Interviewer: How does a small protein grip both a strand edge and helices bearing greasy and charged side chains? That is the problem posed by this site on a Deinococcus cell division protein.

The target: MPTIILSSTINAPIDVVFDLSRSIDLHMIGAAHTRERAIAGRTSGLIGLGEDVTWKATHFGLPFTLSTRVTRLERPYYFVSELVSGPFKSLKHEHRFRILKNGETEMKEIFEFKLPLGFMGSAAERVFLTRYFQRFLSYRNNAILQYAETDEWMDLLHPPIHAPAEWQFG

The starting minibinder: DKIYVYIDDKGRIVIIQEFDEYDDNGIATPVIVREIIDIKDDGSIDIDIVYTPRNRNGDLRTITVEIKV

The predicted pose of the binder on its target:
Amino acid sequence: MPTIILSSTINAPIDVVFDLSRSIDLHMIGAAHTRERAIAGRTSGLIGLGEDVTWKATHFGLPFTLSTRVTRLERPYYFVSELVSGPFKSLKHEHRFRILKNGETEMKEIFEFKLPLGFMGSAAERVFLTRYFQRFLSYRNNAILQYAETDEWMDLLHPPIHAPAEWQFG
Amino acid sequence: DKIYVYIDDKGRIVIIQEFDEYDDNGIATPVIVREIIDIKDDGSIDIDIVYTPRNRNGDLRTITVEIKV
Repeated sequence: MPTIILSSTINAPIDVVFDLSRSIDLHMIGAAHTRERAIAGRTSGLIGLGEDVTWKATHFGLPFTLSTRVTRLERPYYFVSELVSGPFKSLKHEHRFRILKNGETEMKEIFEFKLPLGFMGSAAERVFLTRYFQRFLSYRNNAILQYAETDEWMDLLHPPIHAPAEWQFG
Repeated sequence: DKIYVYIDDKGRIVIIQEFDEYDDNGIATPVIVREIIDIKDDGSIDIDIVYTPRNRNGDLRTITVEIKV
């Protein structure tokens, strides 16, 4: 079972990092190169416990649809998304957050997946595909870092008070 | 952009990539990525990646990646 573990240290409050990591809007910003869009379920704002999101994106020139559900959420320390439907046999994406001694936030992502029964890819194909998913996750991780460590998170999480009362994550 | 590939003294594949990341204003920031691939006797593959992007304030950050295949 291929496993990807990303670890980063972010100079921002844990609540900010946690909420950015579950922002549907930031997810689409960090995946713009695949034209990923939320097309069903929670399509904007912050995804919560028990909610689904369905993504449509292009990978290797082909359209793919993926649906996941938040199955556990313990704000601001932990949440898990798991496969509902898509081109995987199973998928689990775990997010863990803790406050470090210097006040920074450690974010750890654990992404585990299994391909459908009968997939017999060579070792080189498995490494290639796993690295593709890792680069995708790293782009999103970097977007969270950039928004959390600047004033940009305010626009996503706390829209300006003088703006119309519209959902900025949505 | 530069790519260096060699085998270390433990038989692991080391890949070092040097490239520029560009911000919205076209300003380039150099990035170095070190990747170590360990193909084990049982056929399992471990990959460790370390890279140090800059945030928009110019501070270096370290991101680590562990992959098991």

Designer: At the outset, binder strand 5 pairs with target Thr3, Ile5 and Ser7, while side chains reach the helices. All structures and binding outcomes here are computed predictions, not measurements.

Interviewer: Comparing each mutant with the best design so far, would the binder hold more firmly with p.Arg61Gln, p.Glu66Pro and p.Ile67Lys?

Designer: No, far less firmly, by prediction. No reliable pose emerges, so explanations are inferences. Proline lacks the backbone NH used in strand pairing, here with target Ile5. Lysine brings charge where isoleucine meets target Ile4, and glutamine cannot keep the salt bridge to target Glu149.

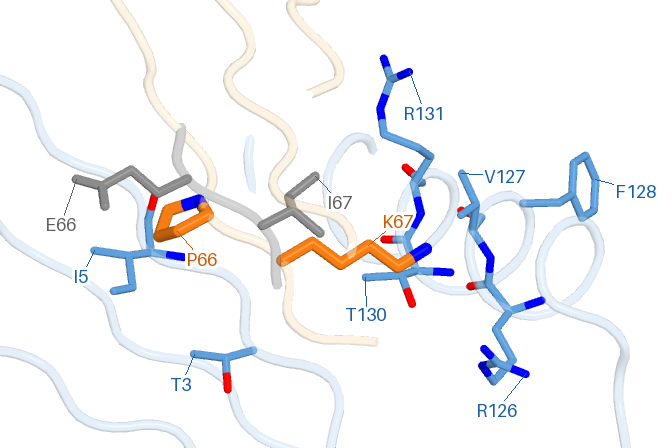
Swaps p.Ile67Lys and p.Glu66Pro overlaid on the earlier pose near target Thr3, Ile5 and Thr130, with old side chains gray, new ones orange and target residues blue. These views use one predicted model apiece and draw its polar contacts as dashes; the text follows the consensus of the predictions, so the two can differ.

Interviewer: How would binding shift with p.Ile45Val and p.Lys68Ile?

Designer: It would probably not shift. Val45 settles against target Val127, which isoleucine only grazes, and Ile68 simply keeps the backbone bond to target Thr3. Neither swap is retained.

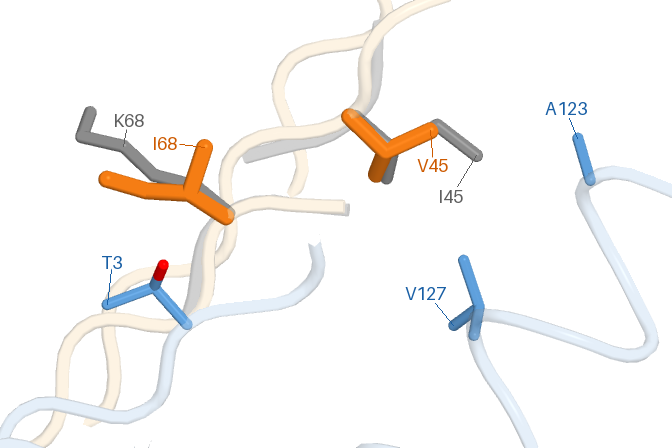
Swaps p.Lys68Ile and p.Ile45Val near target Thr3, Ala123 and Val127.

Interviewer: Does a mutant with p.Thr64Ile and p.Lys68Phe bind less or more avidly?

Designer: More avidly, the model predicts, so both swaps stay. Both positions keep their backbone bonds, and Phe68 also lies against target Thr3 and Ile5. Its broad ring plausibly covers strand surface that lysine and isoleucine miss, though Ile64 may contribute too.

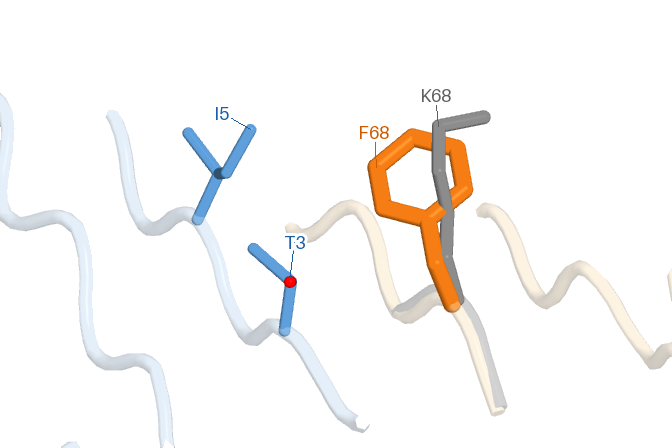
Swap p.Lys68Phe beside target Thr3 and Ile5.

Interviewer: What do p.Glu35Asp and p.Val65Met do to complex formation?

Designer: They are predicted to disfavour it. Asp35 preserves the salt bridge to target Arg131, and Met65 adds target Leu6 to valine's contact with Gln134. The contacts don't explain the loss, though methionine is more flexible and less suited to strands than valine.

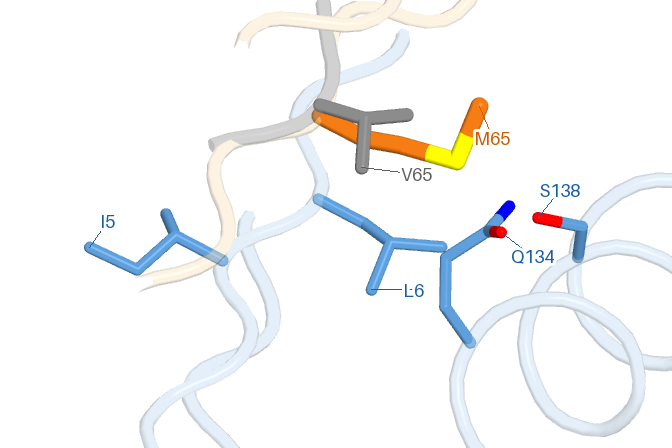
Swap p.Val65Met near target Leu6 and Gln134.

Interviewer: Would p.Arg61Tyr and p.Val69Ser give a firmer hold?

Designer: No, a far weaker one is expected, with no dependable pose. Tyrosine cannot replace arginine's charge pairing with target Glu149, and small, polar serine presumably forfeits valine's packing against target Arg126, Val127 and Thr130. Either could be responsible.

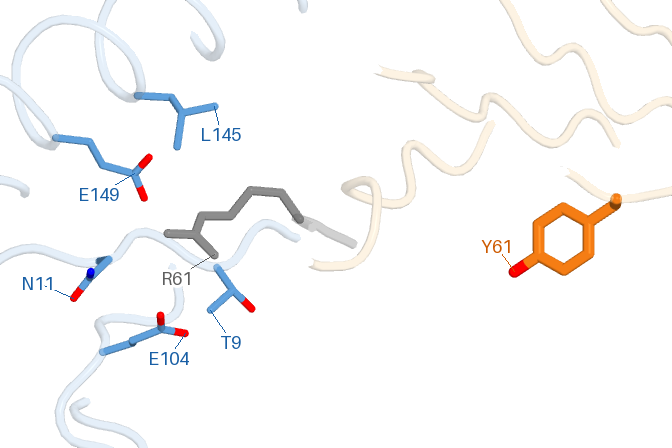
Swap p.Arg61Tyr overlaid on the earlier pose near target Leu145 and Glu149.

Interviewer: How would binding respond to p.Glu21Gln and p.Pro53Phe?

Designer: It would probably strengthen greatly, and both carry forward. Neither old residue makes lasting target contact. Now Phe53 rests on target Asn142 and Leu145, Gln21 brushes Asn142, and binder Tyr51 gains a hydrogen bond to target Gln134. Covering helix surface with a ring likely helps, as may removing proline from a strand, but the swaps aren't separated.

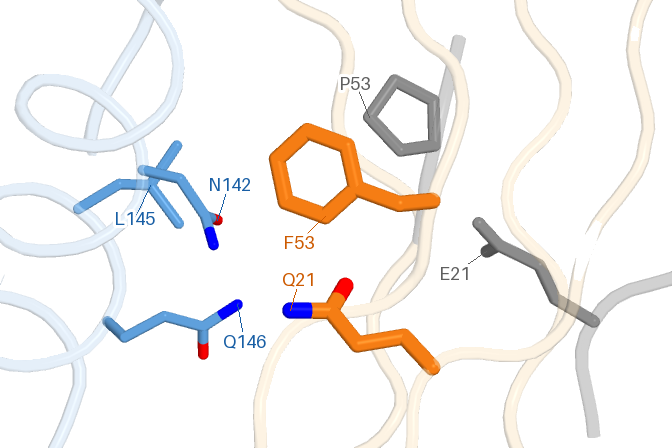
Swaps p.Pro53Phe and p.Glu21Gln near target Asn142, Leu145 and Gln146.

Interviewer: Is binding less or more avid with p.Val65Leu and p.Phe68Tyr?

Designer: Less avid, as modelled. Tyr68 keeps phenylalanine's contacts with target Thr3. Leu65 reaches target Leu6, while binder Ile63 trades target Asn142 for Leu6. Both larger residues at 65 accompany losses, hinting that compact valine fits better, though neither is tested alone.

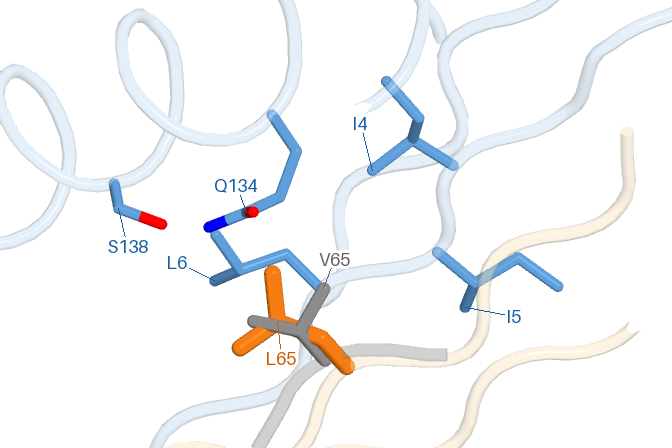
Swap p.Val65Leu near target Leu6 and Gln134.

Interviewer: What is the forecast for p.Glu35Asp with p.Asn57Tyr?

Designer: Complex formation is predicted to be about unchanged, so neither stays. Asp35 still pairs with target Arg131. In the binder's loop, Tyr57 exchanges a hydrogen bond to target Glu149's backbone for contact with Thr150. Aspartate's apparent harmlessness here casts more suspicion on Met65 earlier.

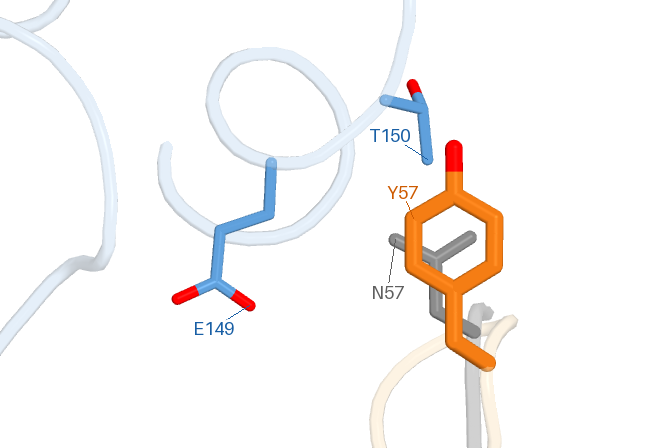
Swap p.Asn57Tyr beside target Glu149 and Thr150.

Interviewer: Would the binder grip harder with p.Asn55Asp and p.Phe68Gln?

Designer: No, the predicted grip is far weaker. Asn55 hydrogen-bonds to target Glu149, whereas aspartate sets a negative charge beside it, and neighbouring binder Arg56 loses target Gln146. Gln68 keeps the backbone bond but not the ring's packing on target Thr3. Repulsion and lost packing may both count.

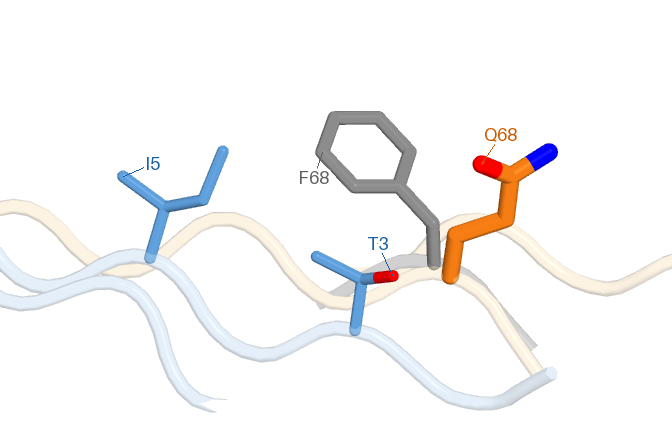
Swap p.Phe68Gln beside target Thr3 and Ile5.

Interviewer: Where would p.Glu35Val and p.Asn55Met take binding?

Designer: It would likely weaken sharply. Val35 gives up the salt bridge to target Arg131. Met55 lies against target Leu145 and Gln146 but cannot donate a hydrogen bond to Glu149, and binder Arg56 loses contacts. Greasy packing seems a poor substitute for these polar pairings.

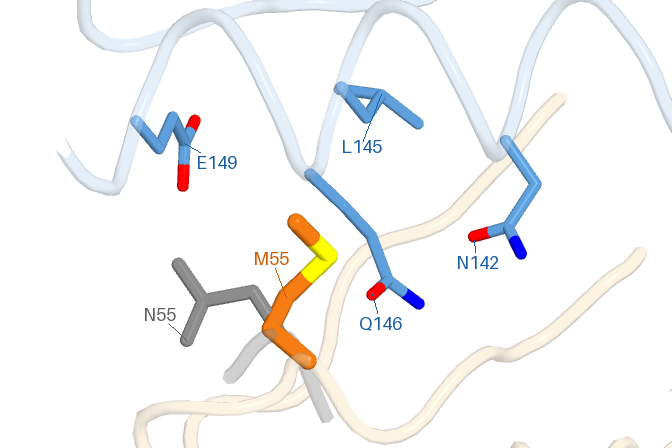
Swap p.Asn55Met near target Leu145, Gln146 and Glu149.

Interviewer: Is the mutant with p.Tyr51Arg, p.Asn55Asp and p.Arg56Tyr less or more avid?

Designer: Far less avid, in the prediction. Arg51 loses tyrosine's contacts with target Gln134 and Ser138, and Asp55 again confronts target Glu149. Tyr56 still touches target Thr150 but drops the Glu152 salt bridge and Gln146 backbone bond. Making the binder more negative beside this acidic patch probably hurts.

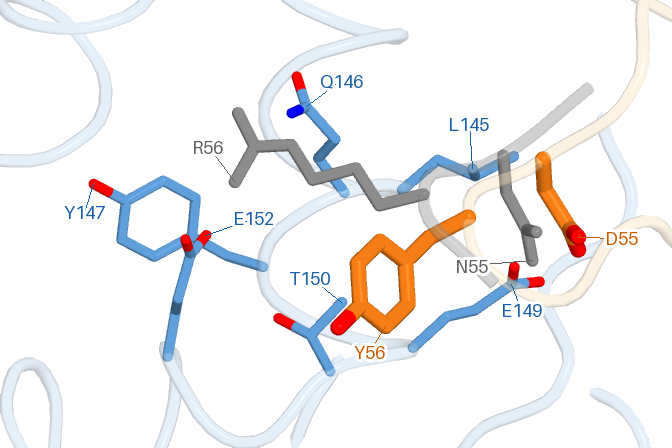
Swaps p.Arg56Tyr and p.Asn55Asp near target Gln146, Glu149, Thr150 and Glu152.

Interviewer: How do p.Ile67Asp and p.Phe68Trp affect complex formation?

Designer: It is predicted to be strongly disfavoured, with no trustworthy pose. Aspartate replaces a hydrophobic side chain nestled against target Ile4 and Gln134. Either charge at 67 now accompanies a collapse, suggesting a cost for burying charge, although tryptophan's bulk near target Thr3 could also matter.

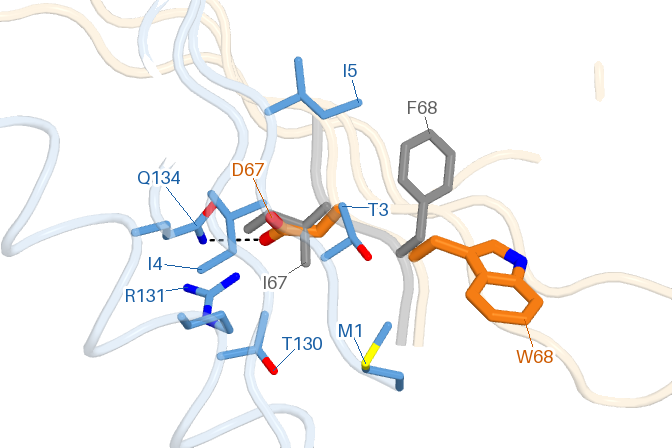
Swaps p.Ile67Asp and p.Phe68Trp overlaid on the earlier pose near target Thr3, Ile4 and Gln134.

Interviewer: Would p.Phe19Tyr, p.Tyr51Leu and p.Val69Ile tighten the hold?

Designer: Yes, a firmer hold is predicted, and all three are kept. Tyr19 meets target Arg135 and Tyr139, where phenylalanine has no stable contact, and binder Gln21 now hydrogen-bonds to Tyr139's backbone. Leu51 keeps target Ser138 without the Gln134 bond, so that bond looks dispensable. Ile69 retains valine's partners. The wider helix contact may explain the gain, but no swap earns sole credit.

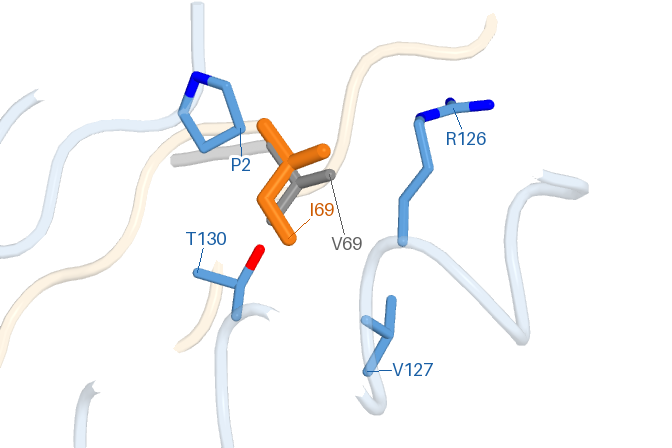
Swap p.Val69Ile near target Arg126, Val127 and Thr130.

Interviewer: How would binding move with p.Asp20Leu, p.Ile49Val and p.Thr62Gln?

Designer: It would probably stay put, so none is adopted. Binder positions 20 and 62 only skim the target before and after. The shorter Val49 keeps target Gln134 but loses Arg131, apparently at little cost.

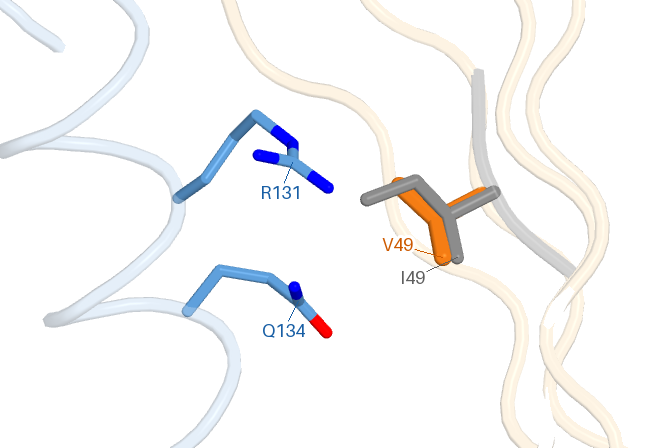
Swap p.Ile49Val beside target Arg131 and Gln134.

Interviewer: Do p.Gln17Leu and p.Asn55Leu make binding less or more avid?

Designer: Less avid, the model suggests. Position 17 stays clear of the target. Leu55 touches target Leu145, Gln146 and Glu149 without asparagine's hydrogen bond, while binder Tyr19 and Gln21 lose contacts with target Tyr139. Every replacement at 55 sacrifices that bond and accompanies a loss, so it probably matters.

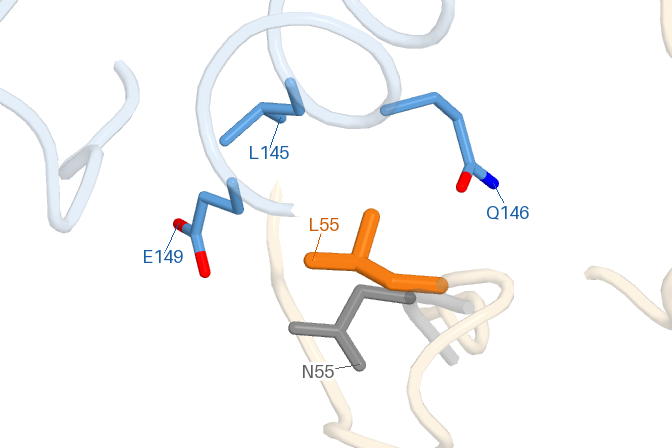
Swap p.Asn55Leu near target Leu145, Gln146 and Glu149.

Interviewer: What do you expect for complex formation with p.Tyr4Thr and p.Asp20Leu?

Designer: It is predicted to be essentially unaffected. Binder position 4 makes no lasting contact either way, and Leu20, like aspartate, merely grazes target Tyr139. Such peripheral positions seem tolerant.

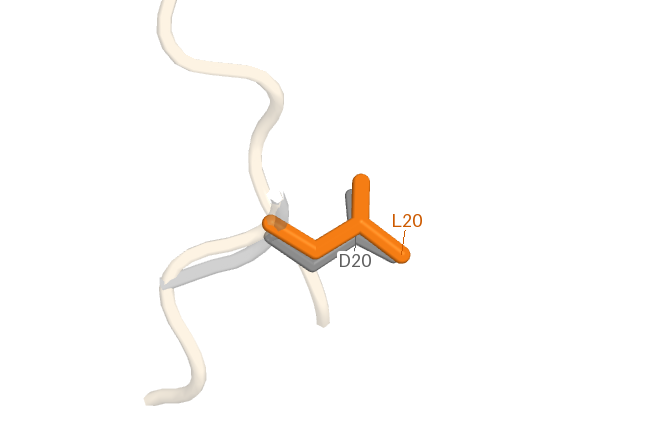
Swap p.Asp20Leu, with no target residue near enough to draw.

Interviewer: Which design comes out best overall?

Designer: The one carrying p.Phe19Tyr, p.Glu21Gln, p.Tyr51Leu, p.Pro53Phe, p.Thr64Ile, p.Lys68Phe and p.Val69Ile. It has a confidently modelled interface and is predicted to bind far better than the start.

Its sequence: DKIYVYIDDKGRIVIIQEYDQYDDNGIATPVIVREIIDIKDDGSIDIDIVLTFRNRNGDLRTIIVEIFI

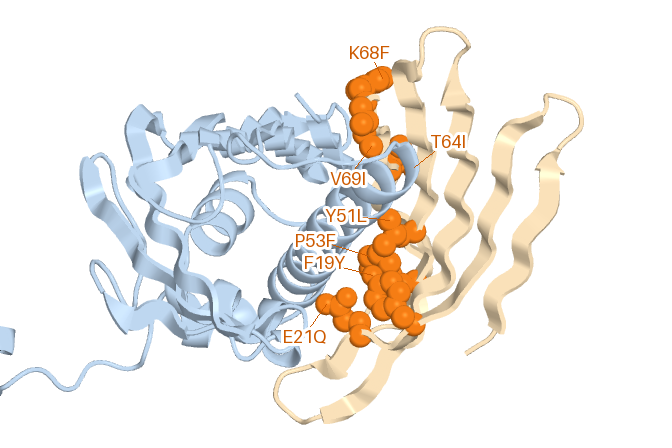
The final complex, with the target pale blue, the binder pale orange and side chains differing from the start as orange spheres.

Interviewer: So what does this target want from a binder?

Designer: The predictions favour unbroken backbone pairing from binder positions 64, 66 and 68 to target Ser7, Ile5 and Thr3. That strand suits compact valine at 65, hydrophobic branched side chains at 67 and 69, and phenylalanine at 68. Along the target helix from Arg135 to Leu145, they favour coverage by binder Tyr19, Gln21, Leu51 and Phe53.

They also favour complementary polar partners: an acid at 35 for target Arg131, Asn55 and Arg61 for target Glu149, and Arg56 for target Glu152. They disfavour proline in the pairing strand, charge at 67, larger residues at 65, serine at 69, and acidic or greasy residues at 55. Since the swaps come in groups, each preference remains an inference.